The target is the N6 adenine-specific DNA methyltransferase N-terminal domain-containing protein from Bacillota.

Target sequence: MAKRKSAVKNGNGDLEFANRLWSAANRLRGTGEVAEYKHIILGLLFLKYLTDAFENRHRFLTRAVTDPANTEYYVKEASAEYIASVAEDKDEYLAANIFWIPPQARWSFLLANTHQPHLGRLIDEAMAAIEKENPKQLRGVLPKIYARAAIPAQTLGETAEPLFGG

Starting minibinder sequence: NEEEEEEEERRLKRKFDELFGELLRLILEMSPENPNKQDFFVRLFKIYMKFIKGGDTRELVEEMKRLLEEFKRHQ

Predicted complex (target, then binder):
């Protein structure tokens, strides 16, 4: 019996990611420096990763408090205020090794604003807020280049929207 | 001479990009539940931030190689 050939996942996921990054960089070339394109894309990808991890935990906590099968979190007849107090408790994220994402940095807020002319400022503020709340690991790690980037806000939103939606 | 230094710098930047892409792909393929995924992602981006802030490309390539070796040992 030979189980030597794994179904190597087609590089479609990785290749599609690289192709999306390349395509996004090409759309930005006419509006800024080439090196800045890479920084813009990679910063958004990192932001997407951090916010996805947070939101997955946030959804889990919200549901777990109302789920009788979840013996760790379940509270009978939990009020909406109690549920929110659990899902907005920073310690619940620290315990799970997930960075705290304050409201102005959450992807639902940023996604709702992808078409606004001041999106770049909102992204920089989100980056700064995440660093402020997670200084031990993240101080100096997140780029704050989006407000001053020579990129039309529409182009920035078109770049960011697929990442947050995807 | 100046041309040789520029060519070496271009070579190092290509190597950096190759290593970065390889590591990023490997990290993205980790299970979301793997506790090491976040640590490797943060460490990768710390190296990247040094790069965009004008850090020494040769040193950063070596940091990236060490990170990649560490990743492979712990798979």
């Amino acid at each position: 019996m030979a189980k030597r050939k794994s179904a190597v996942k087609n590089g479609n996921g990785d290749l599609e990611f690289a192709n999306r990054l390349w395509s996004a960089a090409n759309r930005l070339r006419g509006t800024g420096e080439v090196a800045e394109y890479k920084h813009i894309i990679l910063g958004l990808l990192f932001l997407k990763y951090l916010t996805d991890a947070f939101e997955n935990r946030h959804r889990f906590l919200t549901r777990a408090v109302t789920d009788p099968a979840n013996t760790e979190y379940y509270v009978k007849e939990a009020s909406a205020e109690y549920i929110a107090s659990v899902a907005e408790d920073k310690d619940e994220y620290l315990a799970a090794n997930i960075f705290w994402i304050p409201p102005q940095a959450r992807w639902s807020f940023l996604l709702a604003n992808t078409h606004q002319p001041h999106l770049g400022r909102l992204i920089d503020e989100a980056m700064a807020a995440i660093e402020k709340e997670n200084p031990k690991q993240l101080r100096g790690v997140l780029p704050k280049i989006y407000a001053r980037a020579a990129i039309p806000a529409q182009t920035l939103g078109e770049t960011a929207e697929p990442l947050f939606g995807g | 001479n100046e041309e040789e230094e520029e060519e070496e710098e271009r070579r190092l930047k290509r190597k950096f990009d190759e290593l970065f892409g390889e590591l990023l792909r490997l990290i993205l393929e980790m299970s979301p539940e793997n506790p090491n995924k976040q640590d490797f992602f943060v460490r990768l981006f710390k190296i990247y931030m040094k790069f965009i802030k004008g850090g020494d490309t040769r040193e950063l390539v070596e940091e990236m190689k060490r990170l990649l070796e560490e990743f492979k040992r712990h798979q």

All structures and binding changes here are computed predictions, and none has been confirmed by measurement.

The first mutant carries M49A, in the binder's second helix, and is predicted to associate with the target far more readily than the starting design. Met49 lies against the target's Val141, Leu142 and Pro143. Alanine keeps only Val141, while the binder's Lys53 gains a hydrogen bond to the backbone of target Gly140. A smaller side chain may let the helix settle more comfortably against this stretch. The mutant becomes the incumbent, the design on which further swaps are made.

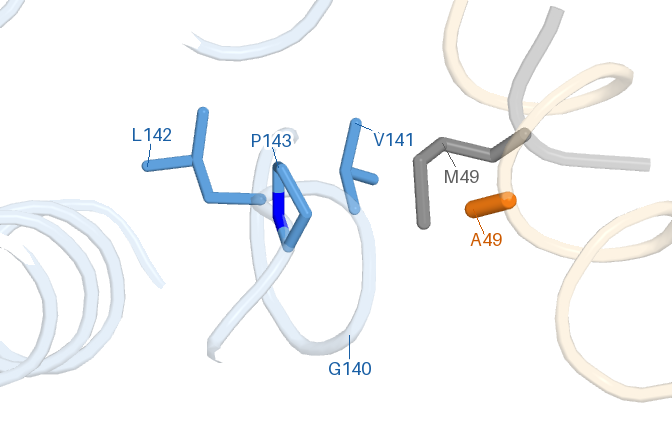
M49A beside target Gly140, Val141, Leu142 and Pro143, with the old side chain gray, the new one orange and target residues blue. In every panel, a dashed line is a polar contact in that particular model; only those that persist from model to model count as bonds in the text.

Next come F20Y and Q38E, and the predicted verdict is much worse. In the incumbent, first-helix Phe20 rests on target Leu42. Second-helix Gln38 lies on target Phe99 and hydrogen-bonds to Tyr49 and the backbone of Asn97. The mutant has no reliable modelled placement, so its contacts are unknown. An added hydroxyl or charge could be costly beside these nonpolar groups, but neither swap can be singled out.

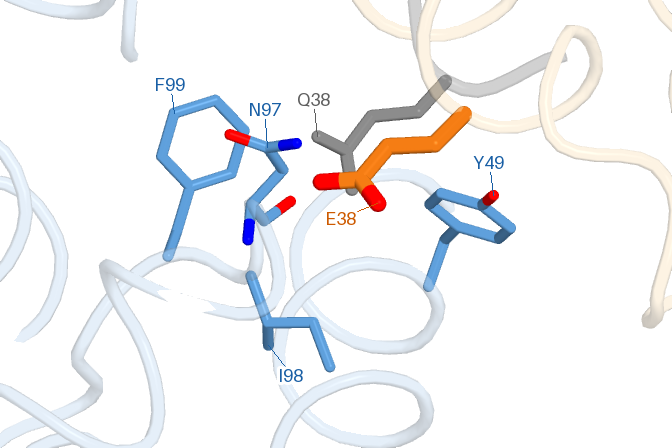
Q38E with target Tyr49, Asn97, Ile98 and Phe99.

The mutant with L24W, E29Q and V42W loses a great deal of predicted affinity. The binder's Leu24 normally meets target Leu45, Glu29 grazes Asn12, and Val42 nestles against Phe99 and Leu138. No convincing complex emerges, possibly because tryptophan is too bulky for one or both of the hydrophobic sites.

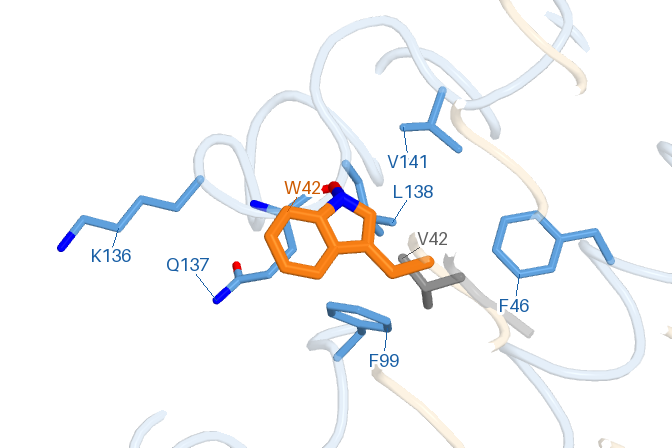
V42W near target Phe46, Phe99, Leu138 and Val141.

With E29F, F45Y and A49Q, the binder is expected to bind less avidly. Its Phe29 reaches target Gly11 and Asp14, Tyr45 adds Gly43, Val141 and Pro143 to the old Leu42 and Phe46 contacts, and Gln49 hydrogen-bonds to the Val141 backbone. Elsewhere, binder Lys46 bonds to the target's Gln137 backbone, Tyr48 shifts its bond to the His39 backbone, and Lys53 releases Gly140. Extra contacts need not mean a better fit, and refilling position 49 may undo the benefit of alanine.

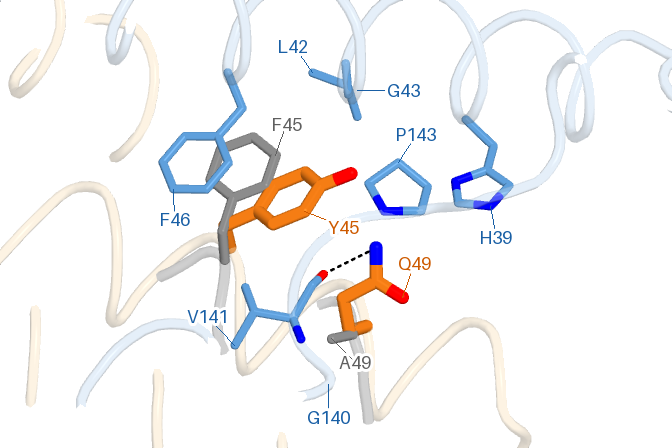
F45Y and A49Q among target His39, Leu42, Phe46, Val141 and Pro143.

With D17E, V42M and Y48L, the modelled association deteriorates sharply. These swaps lengthen the binder's salt-bridge partner for target Lys38, extend the side chain facing Phe99 and Leu138, and remove the hydroxyl that bonds to His39. The mutant's position on the target is uncertain, and any of the three could be responsible.

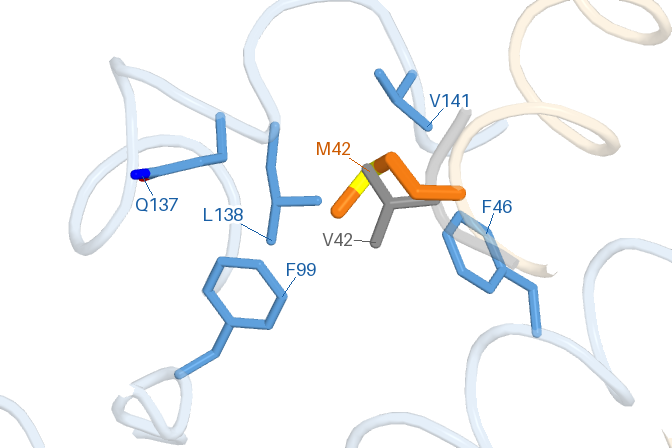
V42M near target Phe46, Phe99, Leu138 and Val141.

Were the binder to take on Q38Y alone, the predicted result would be a large loss of binding. Tyrosine contacts target Leu50, Ala53 and Phe99 and bonds to the Phe99 backbone, but gives up the hydrogen bonds to Tyr49 and Asn97. The binder's Val42 also leaves target Leu138, although Lys46 gains a bond to Gln137. The ring seems to disturb a fit that the slimmer glutamine allows.

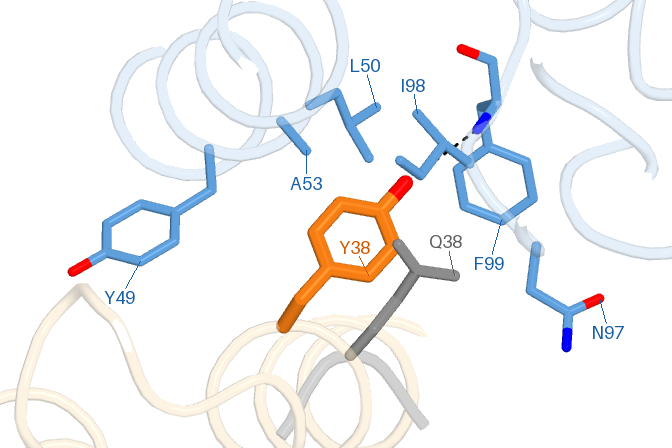
Q38Y with target Tyr49, Leu50, Ala53, Asn97 and Phe99.

A mutant combining L28G, M30F and K53H is computed to associate far less readily than the incumbent. Binder Leu28 loses its contact with target Asp14, loop position 30 no longer brushes Asn12, and His53 does not keep the bond to Gly140. Glycine may also loosen the first helix, though the individual effects cannot be separated.

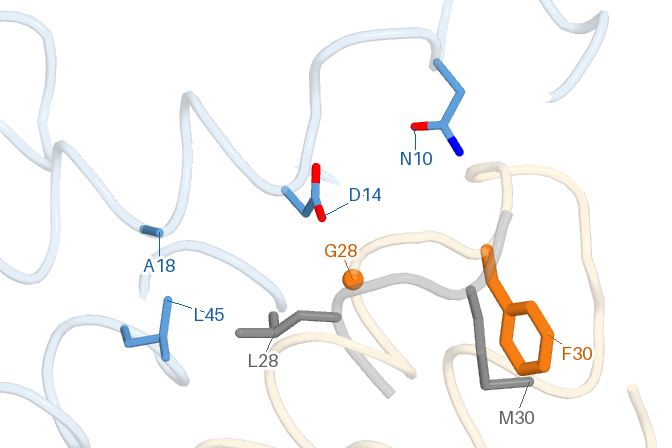
L28G and M30F with target Asn10, Asp14, Ala18 and Leu45.

For E29M, M30Q and F41R, the prediction comes down to two words: much worse. Binder positions 29 and 30 only skim target Asn12, whereas Phe41 sits against the rings of Phe46 and Tyr49. There is no trustworthy arrangement to inspect, but a charge in that aromatic patch is a plausible cause. The incumbent is still the M49A design.

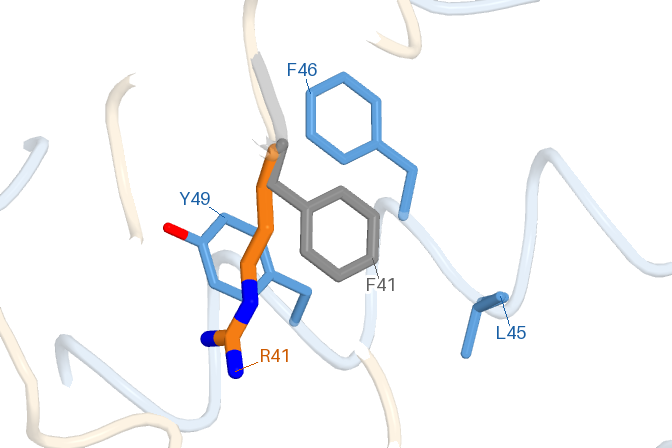
F41R facing target Leu45, Phe46 and Tyr49.

The mutant with K46R and I52Y, both in the second helix, gains predicted affinity. Arg46 keeps lysine's contact with target Val141 and adds a hydrogen bond to the Gln137 backbone, a natural role for its guanidinium group. Tyr52 lies against target His39 as isoleucine did, perhaps offering a broader face. Either or both may help, and both pass into the new incumbent.

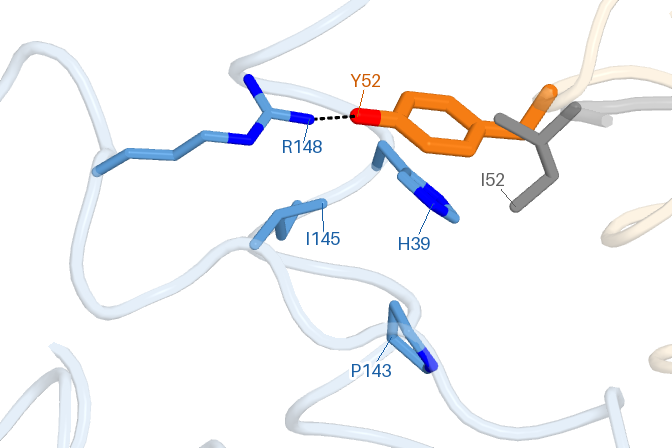
I52Y with target His39, Pro143, Ile145 and Arg148.

With E29Y and K53L, the binder may well bind less avidly, according to the prediction. Tyr29 settles on target Leu15, which glutamate only grazed. Leucine at 53 cannot donate lysine's side-chain hydrogen bond to target Gly140 and finds no lasting contact. That loss may contribute, but the pair leaves the cause open.

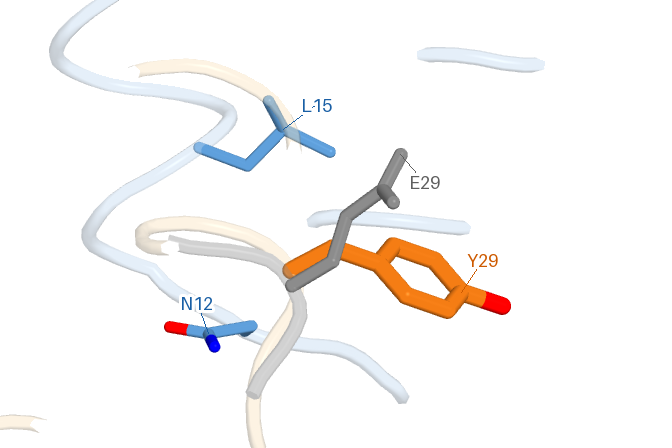
E29Y near target Asn12 and Leu15.

With A49F alone, the computed association seems to deteriorate. Phenylalanine contacts target Pro143 in place of Val141, where alanine rests. Since methionine also does worse than alanine here, the likely lesson is that this spot has little room.

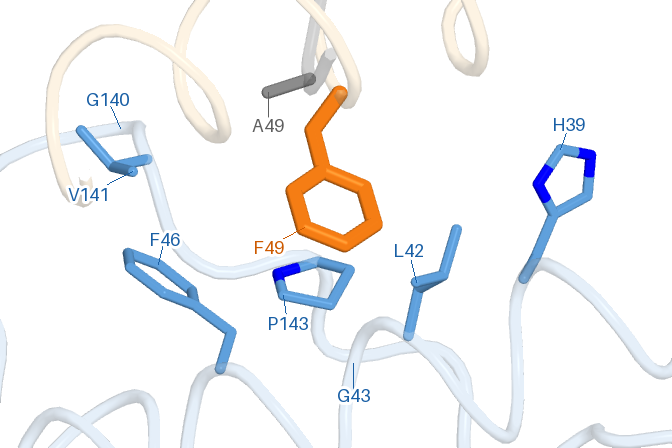
A49F among target His39, Leu42, Phe46, Val141 and Pro143.

Adopting Q38I and Y52W would bring a steep fall in predicted binding. Ile38 lies against target Tyr49 and Phe99 but lacks the amide for bonding to the Asn97 backbone. Trp52 stays on target His39 and adds a hydrogen bond to it, while binder Ala49 slips off Val141. The new bond apparently cannot offset the disturbance along the helix.

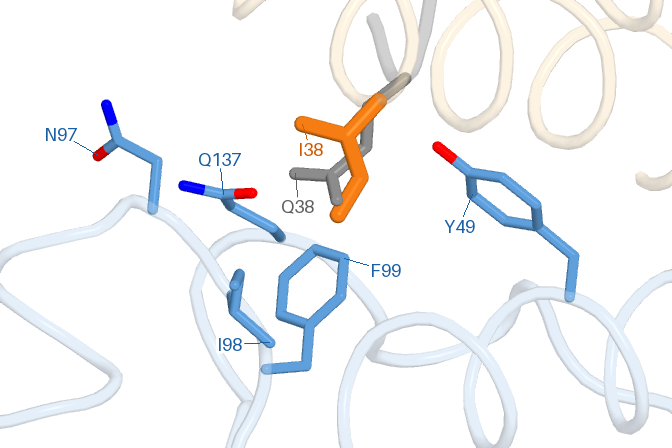
Q38I with target Tyr49, Asn97, Phe99 and Gln137.

The Q38M and Y48F mutant is predicted to associate less readily than the incumbent. Met38 contacts target Tyr49, Leu50 and Phe99, Phe48 remains on His39 and Leu42, and binder Pro32 picks up Asn10. Both swaps remove a polar group, however, and the hydrogen bonds to target Asn97 and His39 disappear. Hydrophobic contact seems not to make up the difference.

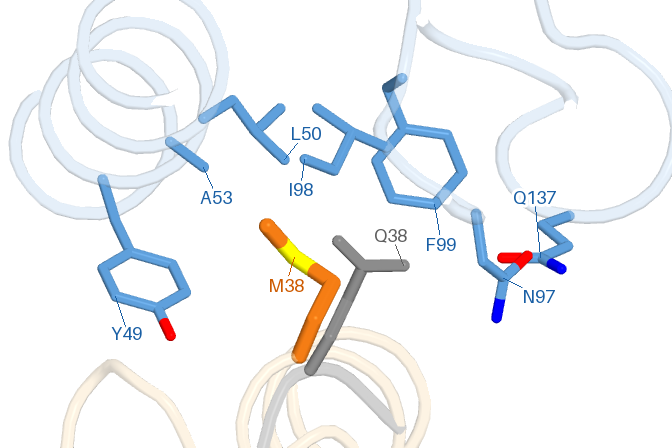
Q38M with target Tyr49, Leu50, Asn97 and Phe99.

Summed up, L24K, K37L and Q38K are far worse for predicted binding. Binder position 24 trades target Leu45 for Trp22, Leu37 leans more fully on Tyr49, and Lys38 keeps the Asn97 backbone bond while adding bonds that include Gln137. Binder Leu28 and Phe45 gain contacts too, but Tyr48, Ala49 and Lys53 lose their respective links to target His39, Val141 and Gly140. The pattern suggests a shifted binder, with gains in one place paid for in another.

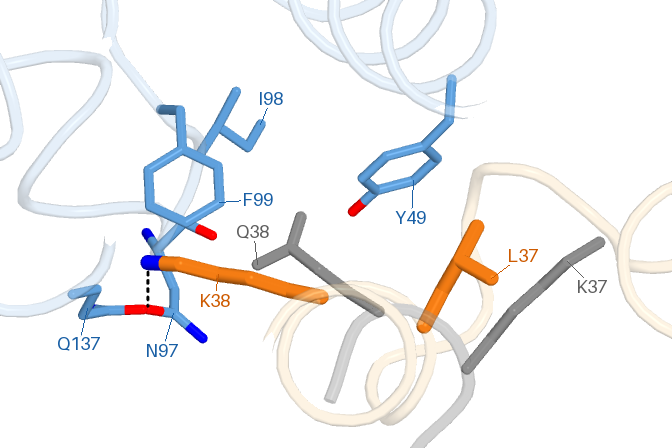
Q38K and K37L with target Tyr49, Asn97, Phe99 and Gln137.

The mutant carrying G21M, F41M and Y48Q gains affinity in the prediction. Met21, in the first helix, just reaches target Leu42, where glycine had no stable contact. Met41 preserves the packing against target Phe46 and Tyr49, and binder Phe45 adds Leu45. Gln48 only brushes target His39 and Leu42, so tyrosine's hydrogen bond is dispensable in this setting. Methionine may steady the helix at 21 or fit more flexibly at 41, but no swap is isolated. All three join the incumbent.

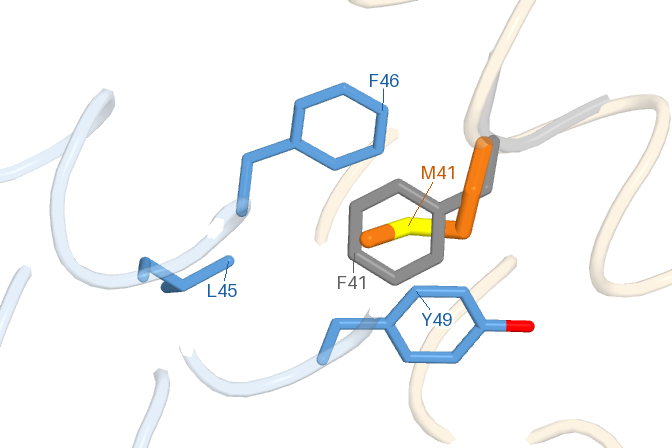
F41M against target Leu45, Phe46 and Tyr49.

With E29M alone, the binder is expected to bind about as before. Glutamate skims target Gly11 and Leu15, and methionine makes fuller contact with Leu15. This site probably contributes little, and the swap is not kept.

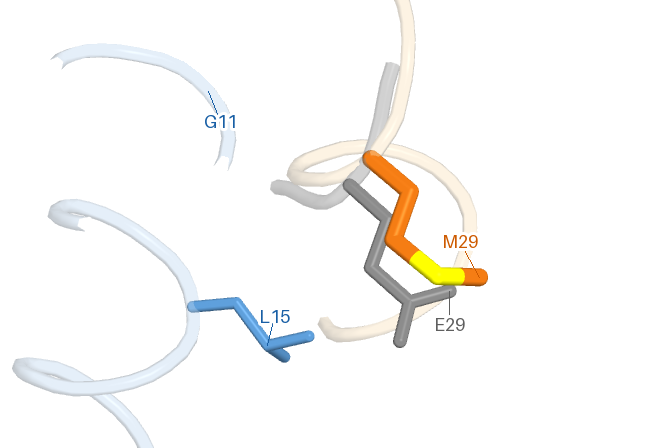
E29M beside target Gly11 and Leu15.

With N1S and N36L, the modelled association seems to hold. Neither the binder's first residue nor position 36 in its second helix makes lasting contact with the target, before or after. Little change is therefore unsurprising, and the incumbent stays.

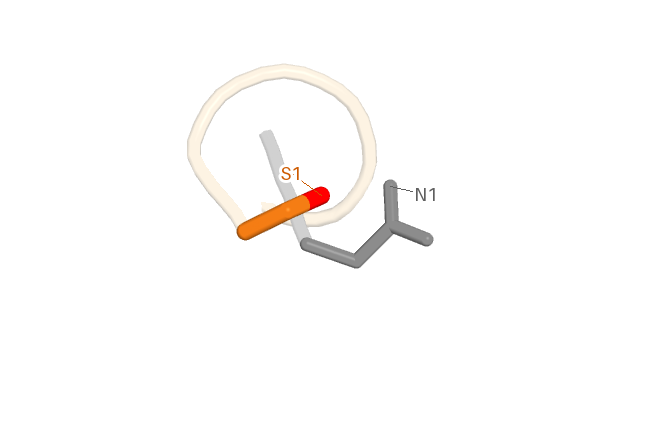
N1S, with no target residue close enough to be drawn.

Were the binder to take on R25E, S31R and K53E, predicted binding would be essentially unchanged. Position 25 leaves target Leu15, loop residue Arg31 grazes Asn10, and Glu53 loses the bond to Gly140. Binder Phe45 also leaves target Leu45, while the backbones of Leu28 and Glu29 bond to Asn12. Gains and losses may cancel, and the Gly140 bond appears not to be essential. These swaps are left behind.

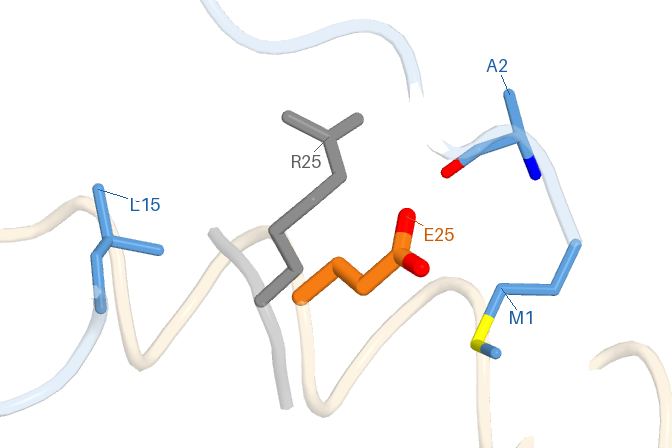
R25E with target Met1, Ala2 and Leu15.

The best design overall carries G21M, F41M, K46R, Y48Q, M49A and I52Y. It is predicted to bind far better than the starting design, with a confidently modelled interface.

Final sequence: NEEEEEEEERRLKRKFDELFMELLRLILEMSPENPNKQDFMVRLFRIQAKFYKGGDTRELVEEMKRLLEEFKRHQ

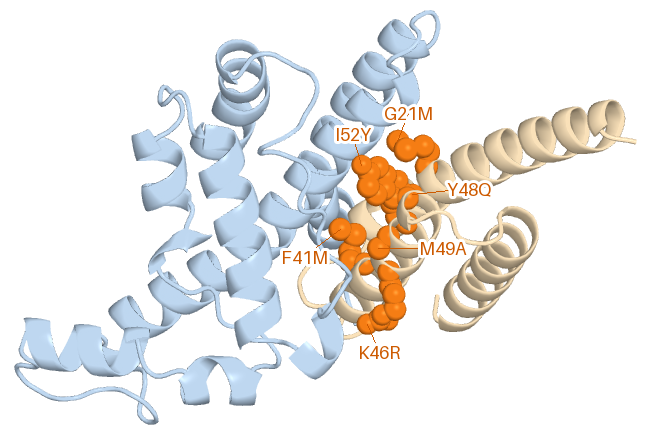
The final complex, with the target pale blue, the binder pale orange and the side chains that differ from the start as orange spheres.

For this target, the predictions favor a hydrophobic center supplied mainly by the binder's second helix. Met41 and Phe45 cover the target patch formed by Leu42, Leu45, Phe46 and Tyr49, supported by Phe20 and Leu24 from the first helix. The compact Val42 fits against target Phe99 and Leu138. The clearest single preference is for a small side chain at binder position 49, where alanine facing target Val141 outperforms methionine and phenylalanine.

Around that center, the predictions favor well-placed polar groups. Binder Gln38 bonds to the target's Asn97 backbone while lying on Phe99, and every mutant replacing it fares worse, although only tyrosine is tried alone. Binder Arg46 and Lys53 reach the backbones of target Gln137 and Gly140, and Tyr52 covers His39 and Ile145. Binder Asp17 and Lys37 form salt bridges with target Lys38 and Asp14, respectively. Binder positions 1, 29 and 36 tolerate at least some change, and 48 need not be aromatic.

The predictions argue against bulk at binder position 49 and a tyrosine ring at 38. Less certainly, since those swaps come in groups, they also disfavor larger side chains at 42 and charges at 24 or 41. Throughout, a fit that preserves the central packing appears to matter more than additional contacts.